The target was ERI1 exoribonuclease family member 2 from Amniota, or possibly one domain of it. Its binding site combined a helix face, hydrophobic strand residues and neighbouring loops rich in polar groups.

Target sequence: MATKRLARQLGLIRRKSIAPANGNLGRSKSKQLFDYLIVIDFESTCWNDGKHHHSQEIIEFPAVLLNTSTGQIDSEFQAYVQPQEHPILSEFCMELTGIKQAQVDEGVPLKICLSQFCKWIHKIQQQKNIIFATGISEPSASEVKLCAFVTWSAFL

The starting design was a 64-residue minibinder that met the target mainly through its strands: DLSGIYNVMVIRLNLDTEDPELKTFEAEITSEVLEGFRASDEDSYTKIELDEDNNLIFILFTKI

This is the structural model for those sequences.
Amino acid sequence: MATKRLARQLGLIRRKSIAPANGNLGRSKSKQLFDYLIVIDFESTCWNDGKHHHSQEIIEFPAVLLNTSTGQIDSEFQAYVQPQEHPILSEFCMELTGIKQAQVDEGVPLKICLSQFCKWIHKIQQQKNIIFATGISEPSASEVKLCAFVTWSAFL
Amino acid sequence: DLSGIYNVMVIRLNLDTEDPELKTFEAEITSEVLEGFRASDEDSYTKIELDEDNNLIFILFTKI
């Protein structure tokens, strides 16, 4: 559910900035620096009561594998995460994020979510022959695909 | 000035061992530290990095 929201938001940004339908500006004449992007946009608990000392906790962890040459989402990861310190969402949080109490109640602990995310990363690395950018000056030029991690805020 | 007291969440996920570490704490964060981060909304700053030991590091600052 949340990965579909992230994917749609990415599609909207692409349509606004780089997707002219038929002006040949969308022609892929330039090489993208990255063949793929892993785009992450997690959600956290939040409050509007003006008090400090509320520890924020992740409650949703969506990520997508964006193919920069096609503009398609080639894979999606999503999990709801059960917050431990403040397990009951504020009404403000539910309204702002669109996440319901039942979704976090059925969520996994954060450490389990991170393990599942890591397994998803390994799966896509093997399926797409991905390496992550580390500043290596002499990469293989054959079928290796370059990937970076970004947050959603990097597009805004 | 963006300096102030922040809730800090740091996640270090080693992609080879699949072993996550999570730390949360409060800290005074200066505007200079925030220059290396991306604003995710008015009160929050994030950074994602992959180090040479294959650790994916998430850092979230949320202003108190």

Every structure and outcome below was computed, so the rankings reflect modelled interfaces rather than laboratory measurements. Each step edited the best binder so far, called the incumbent, and was compared with it.

## Step 1: positions 18 and 39

With tyrosine in place of Glu18 and glutamine in place of Ala39, the binder ranked far worse, and neither edit was kept. Glu18 had lain against target Cys118, formed a salt bridge with Lys119 and hydrogen-bonded to His122, while Ala39 only grazed target Ser153. The variant could not be placed reliably, and the loss could not be assigned to either edit alone.

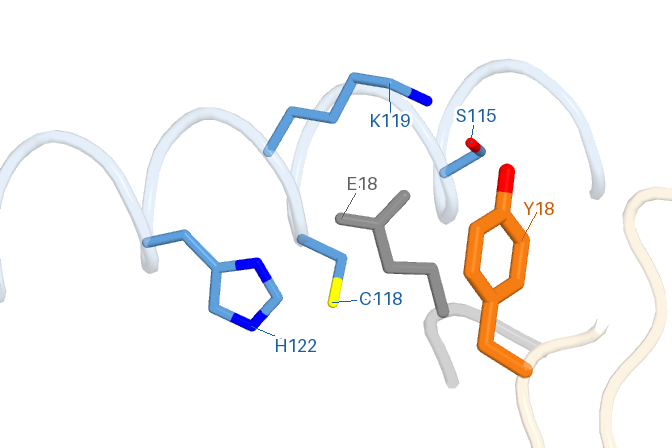
Tyrosine (new, orange) in place of Glu18 (old, gray), overlaid on the earlier design's pose, with target Ser115, Cys118, Lys119 and His122 (blue). In every panel, a dashed line is a polar contact in that particular model; some don't hold up in repeat predictions, and the text doesn't count them.

## Step 2: position 20

Isoleucine in place of Pro20 was predicted to improve binding and was carried forward. Both residues rested on target Lys111 and Leu114, and binder Leu13 and Glu18 each lost an interaction, so the contacts did not explain the gain. Isoleucine may simply have suited the second strand better than proline.

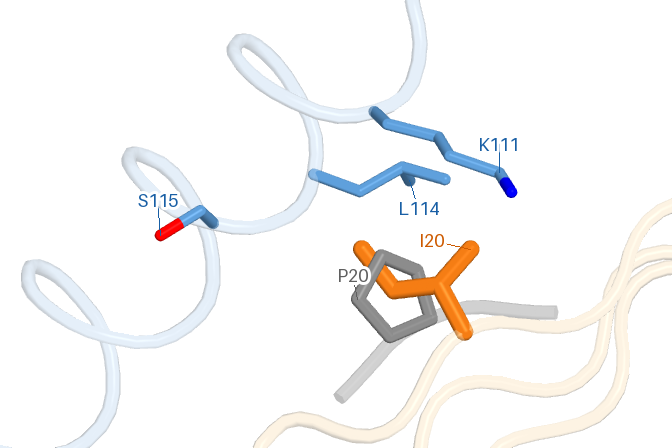
Isoleucine in place of Pro20, with target Lys111, Leu114 and Ser115.

## Step 3: position 62

Arginine in place of Thr62 outperformed the incumbent in silico and was retained. On the fifth strand, threonine had hydrogen-bonded to target Gln56. Arginine gave up that bond but stayed against Gln56 and reached Cys46 and Trp47 in a target loop. Binder Asn7 also gained contact with target Ser55.

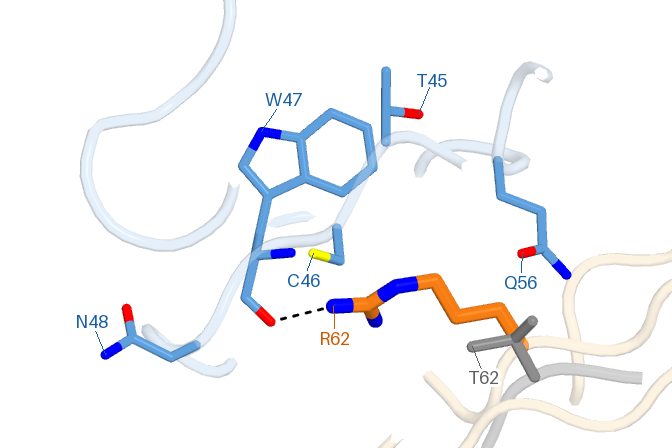
Arginine in place of Thr62, with target Cys46, Trp47 and Gln56.

## Step 4: position 22

Predicted affinity increased with isoleucine in place of Leu22, and the edit was kept. Leucine had met target Leu110, whereas isoleucine also reached Lys111 and Leu114. Nearby, binder Ile20 gained target Ser115, although Leu56 lost target Phe117. A side chain branched close to the backbone may have steadied the second strand against the helix.

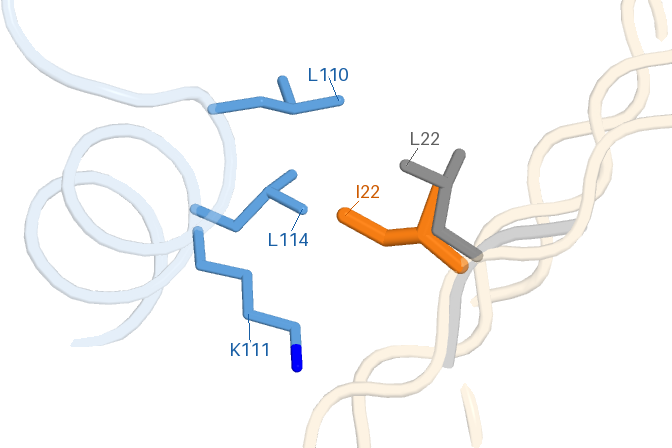
Isoleucine in place of Leu22, with target Leu110, Lys111 and Leu114.

## Step 5: position 18

Leucine in place of Glu18 was expected to reduce affinity, so glutamate stayed. Leucine still touched target Cys118 but lost the contact with His122 and the salt bridge to Lys119. This polar end of the target helix appeared to favor an acidic partner over a hydrophobic one.

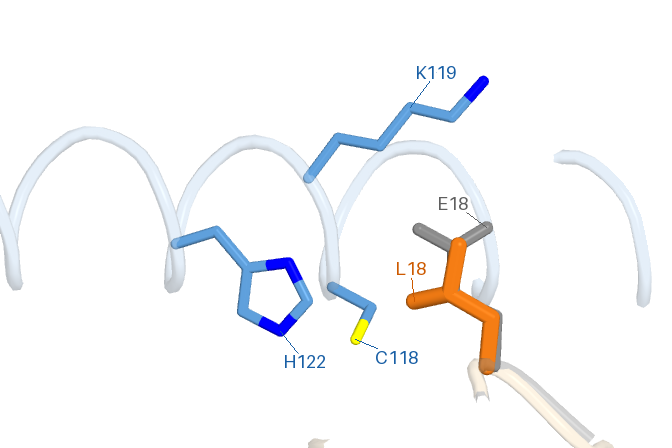
Leucine in place of Glu18, with target Cys118, Lys119 and His122.

## Step 6: position 13

Tyrosine in place of Leu13 was predicted to impair binding severely and was dropped. From the first strand, leucine had contacted target Phe117 and Cys118; tyrosine exchanged Phe117 for Leu114. Binder Ile11 lost target Leu114, and Glu18 lost target Lys119 and His122. The bulky ring probably disturbed the fit along the helix.

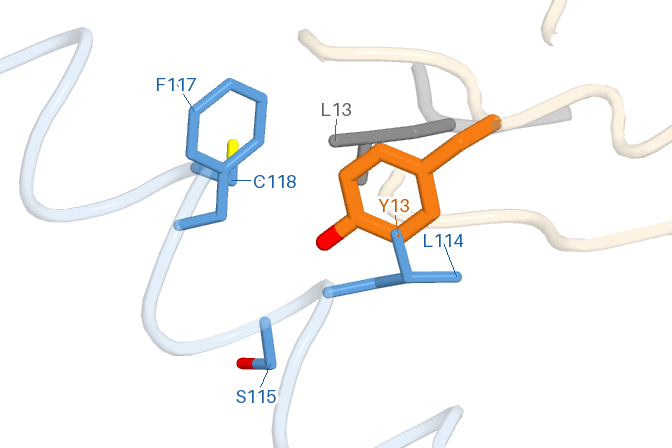
Tyrosine in place of Leu13, with target Leu114, Phe117 and Cys118.

## Step 7: positions 38 and 61

Serine in place of Arg38, together with leucine in place of Phe61, ranked better, and both joined the incumbent. On the third strand, serine hydrogen-bonded to target Thr151, which arginine had only brushed. Position 61 stayed at the fringe of target Gln56, and binder Leu56 regained target Phe117. Neither edit could be credited separately.

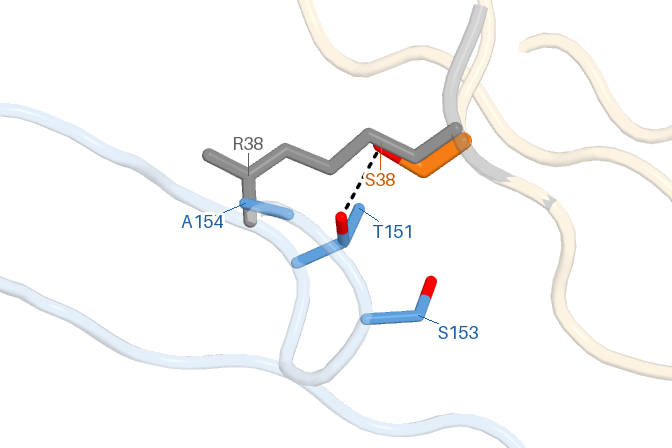
Serine in place of Arg38, with target Thr151, Ser153 and Ala154.

## Step 8: position 62

Serine in place of Arg62 left predicted affinity about the same, and arginine remained. In this incumbent, arginine hydrogen-bonded to the backbone of target Thr45. Serine lost that bond but still met target Gln56, which gained a hydrogen bond from binder Ser44. Arginine's reach therefore did not readily explain its earlier advantage over threonine.

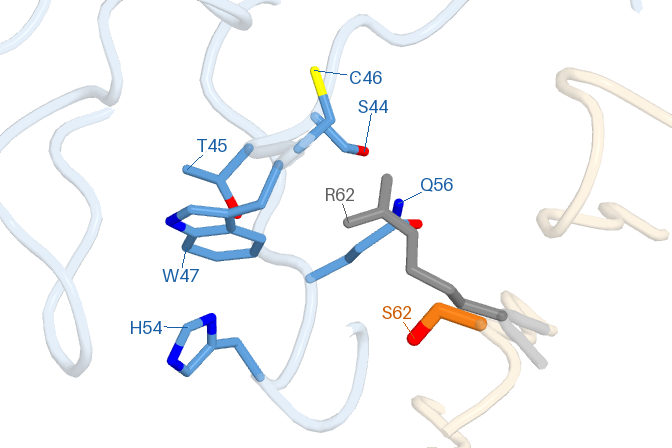
Serine in place of Arg62, with target Thr45, Cys46, Trp47 and Gln56.

## Step 9: position 22

Valine in place of Ile22 ranked about level and was not adopted. Both side chains contacted target Leu110 and Lys111 in these models. Valine shares isoleucine's branching at the beta carbon, which leucine lacks, suggesting that shape mattered more than size here.

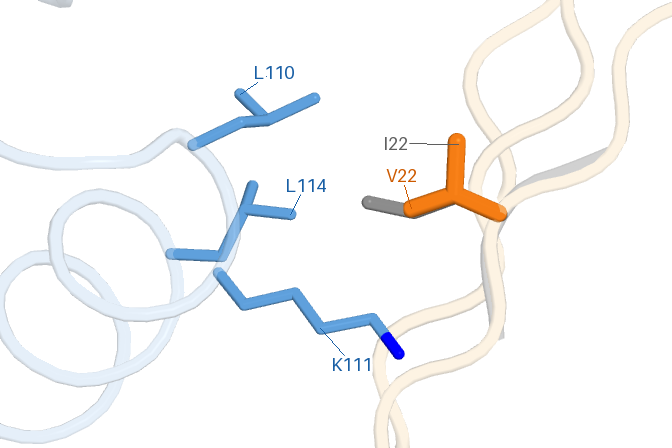
Valine in place of Ile22, with target Leu110, Lys111 and Leu114.

## Step 10: position 15

Phenylalanine in place of Leu15 underperformed in silico and was discarded. This loop residue kept its backbone hydrogen bond to target His122 and its contacts with target Phe132 and Phe149. The unchanged contacts offered no explanation, though a larger, rigid ring may have fitted less comfortably.

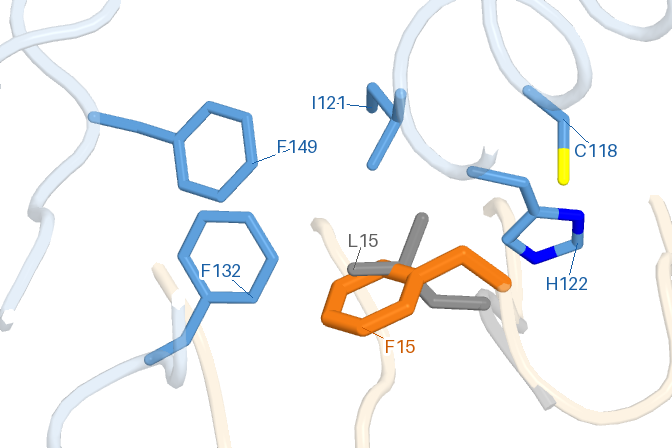
Phenylalanine in place of Leu15, with target His122, Phe132 and Phe149.

## Step 11: positions 9 and 40

With glutamate in place of Met9 and leucine in place of Ser40, predicted affinity decreased, and the incumbent stood. Position 9 still skimmed target Gln56 and Leu110, while the faint contact at position 40 moved from target Ser153 to Phe42. Binder Leu60 lost target Gln56. A charge near target Leu110 may have been costly, but the edits were not separated.

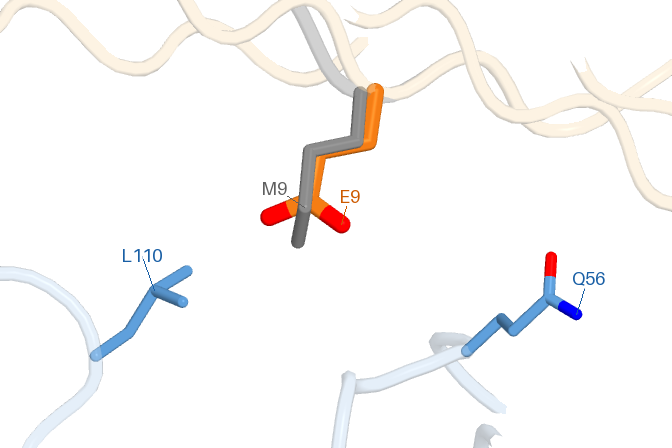
Glutamate in place of Met9, with target Gln56 and Leu110.

## Step 12: positions 38 and 62

Proline in place of Ser38 and serine in place of Arg62 together performed much like the incumbent in silico, and neither was kept. The hydrogen bonds to target Thr151 and Thr45 disappeared, leaving proline against target Ala154 and serine against Gln56. Both bonds thus seemed dispensable.

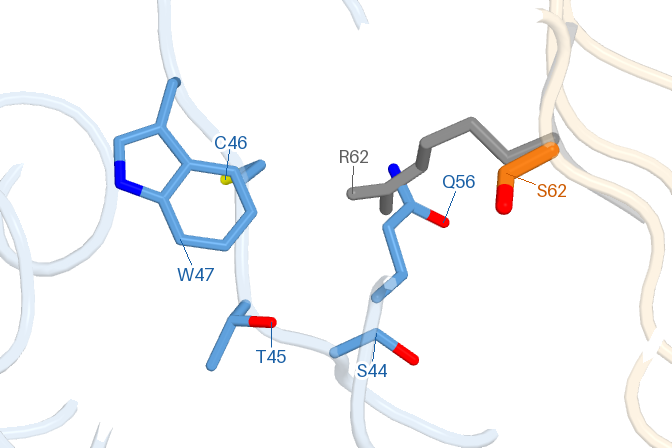
Serine in place of Arg62, with target Ser44, Thr45, Cys46, Trp47 and Gln56.

## Step 13: position 38

On its own, proline in place of Ser38 hardly changed the ranking, so serine stayed. Proline traded the hydrogen bond to target Thr151 for contact with Ser153 and Ala154, while binder Arg62 gained a hydrogen bond to target Gln56. These additions may have offset any loss.

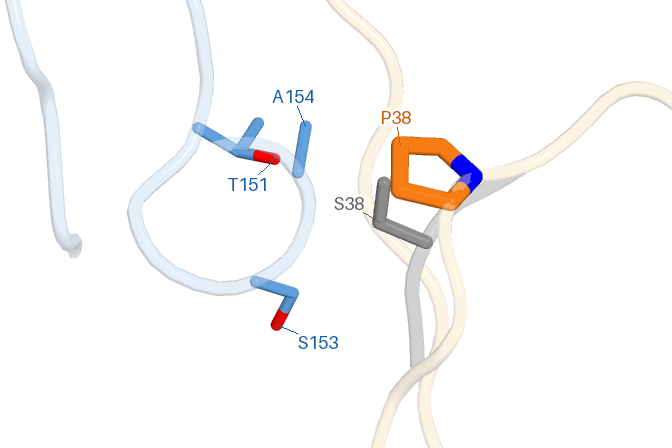
Proline in place of Ser38, with target Thr151, Ser153 and Ala154.

## Step 14: position 39

Serine in place of Ala39 was expected to leave affinity essentially unchanged and was not retained. Both residues hydrogen-bonded to target Ser153 through the backbone of the binder's third strand, which plausibly made the added hydroxyl unimportant.

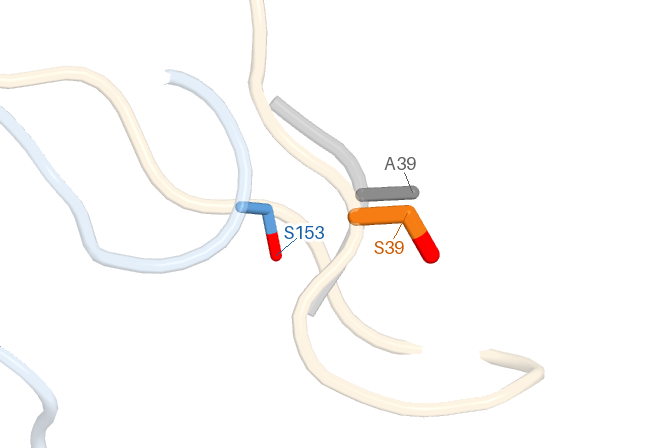
Serine in place of Ala39, with target Ser153.

## Step 15: position 60

Methionine in place of Leu60 had little predicted effect on binding, and leucine remained. This fifth-strand position lost target Gln56 but kept Phe42 and Ile58. Either side chain apparently covered that hydrophobic pair adequately.

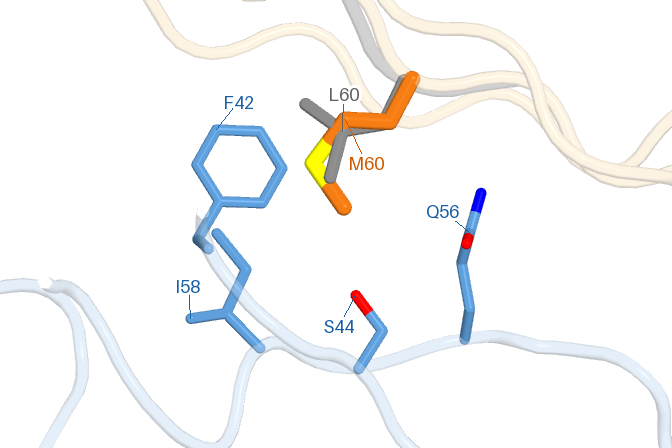
Methionine in place of Leu60, with target Phe42, Gln56 and Ile58.

## Step 16: position 40

Threonine in place of Ser40 ranked alongside the incumbent without replacing it. A glancing contact shifted from target Ser153 to Gln56, consistent with a peripheral position that accepted either small polar residue.

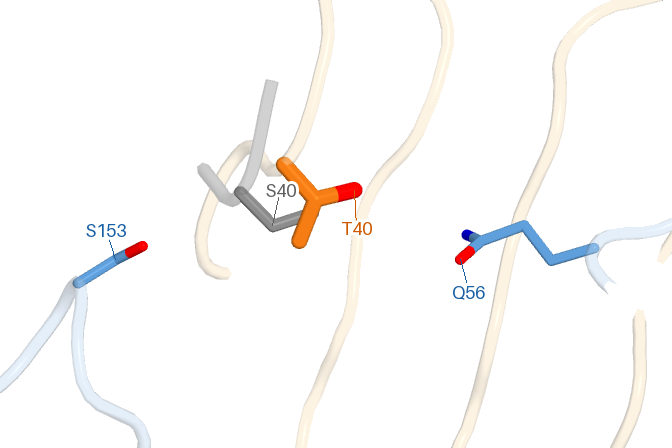
Threonine in place of Ser40, with target Gln56 and Ser153.

## Step 17: positions 13 and 62

With valine in place of Leu13 and phenylalanine in place of Arg62, predicted affinity held roughly steady, and the pair was not adopted. Valine kept target Cys118 and exchanged Phe117 for Leu114. Phenylalanine lost the bond to target Thr45 but lay against target Ser44 and Gln56. Tyrosine at position 13 had made the same exchange as valine, which pointed to bulk as its problem, although the two edits here could have offset each other.

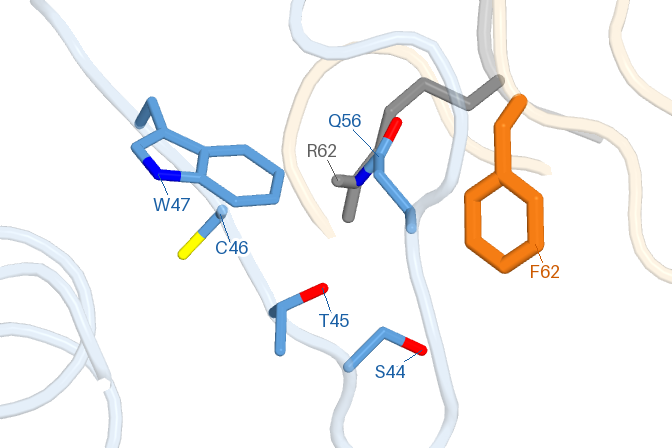
Phenylalanine in place of Arg62, with target Ser44, Thr45 and Gln56.

## Step 18: position 38

Asparagine in place of Ser38 roughly matched the incumbent in silico, and serine was kept. The hydrogen bond to target Thr151 persisted, as was reasonable for an exchange between short polar side chains.

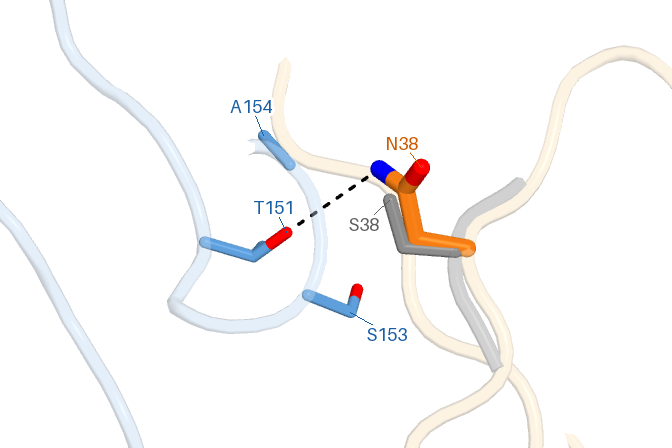
Asparagine in place of Ser38, with target Thr151, Ser153 and Ala154.

## The final design and the target's preferences

The best design was the incumbent from step 7, carrying Ile20, Ile22, Ser38, Leu61 and Arg62. It ranked far better than the start, and its interface was predicted with confidence.

Final sequence: DLSGIYNVMVIRLNLDTEDIEIKTFEAEITSEVLEGFSASDEDSYTKIELDEDNNLIFILLRKI

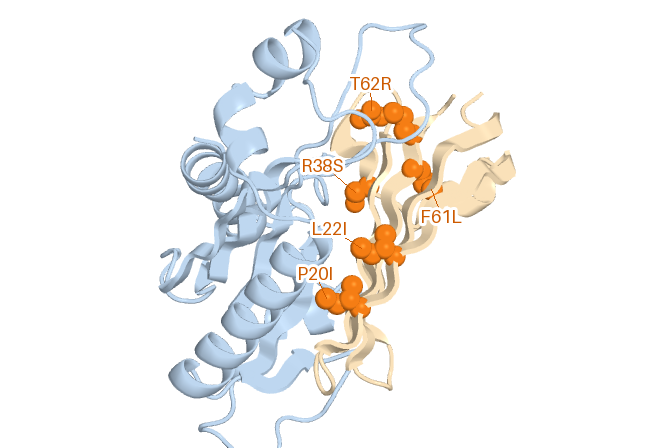
The final complex, with the target in pale blue, the binder in pale orange and side chains that differ from the start as orange spheres.

The predictions favored aliphatic side chains at binder positions 13, 20 and 22, lying with Ile11 along the target helix from Leu110 to Cys118. Isoleucine was preferred at 20, isoleucine or valine at 22, and glutamate at 18 near target Lys119 and His122. Binder Leu15 suited target Phe132 and Phe149, and leucine or methionine at 60 suited target Phe42 and Ile58. Binder Ile48, Leu50, Leu56 and Phe58 covered the target's hydrophobic strands but were never varied.

Binder positions 38 and 62 accepted varied side chains without needing their hydrogen bonds, and positions 39 and 40 tolerated conservative changes. The predictions argued against aromatic bulk at 13 or 15 and against removing the charge at 18. They also disfavored glutamate at 9 combined with leucine at 40.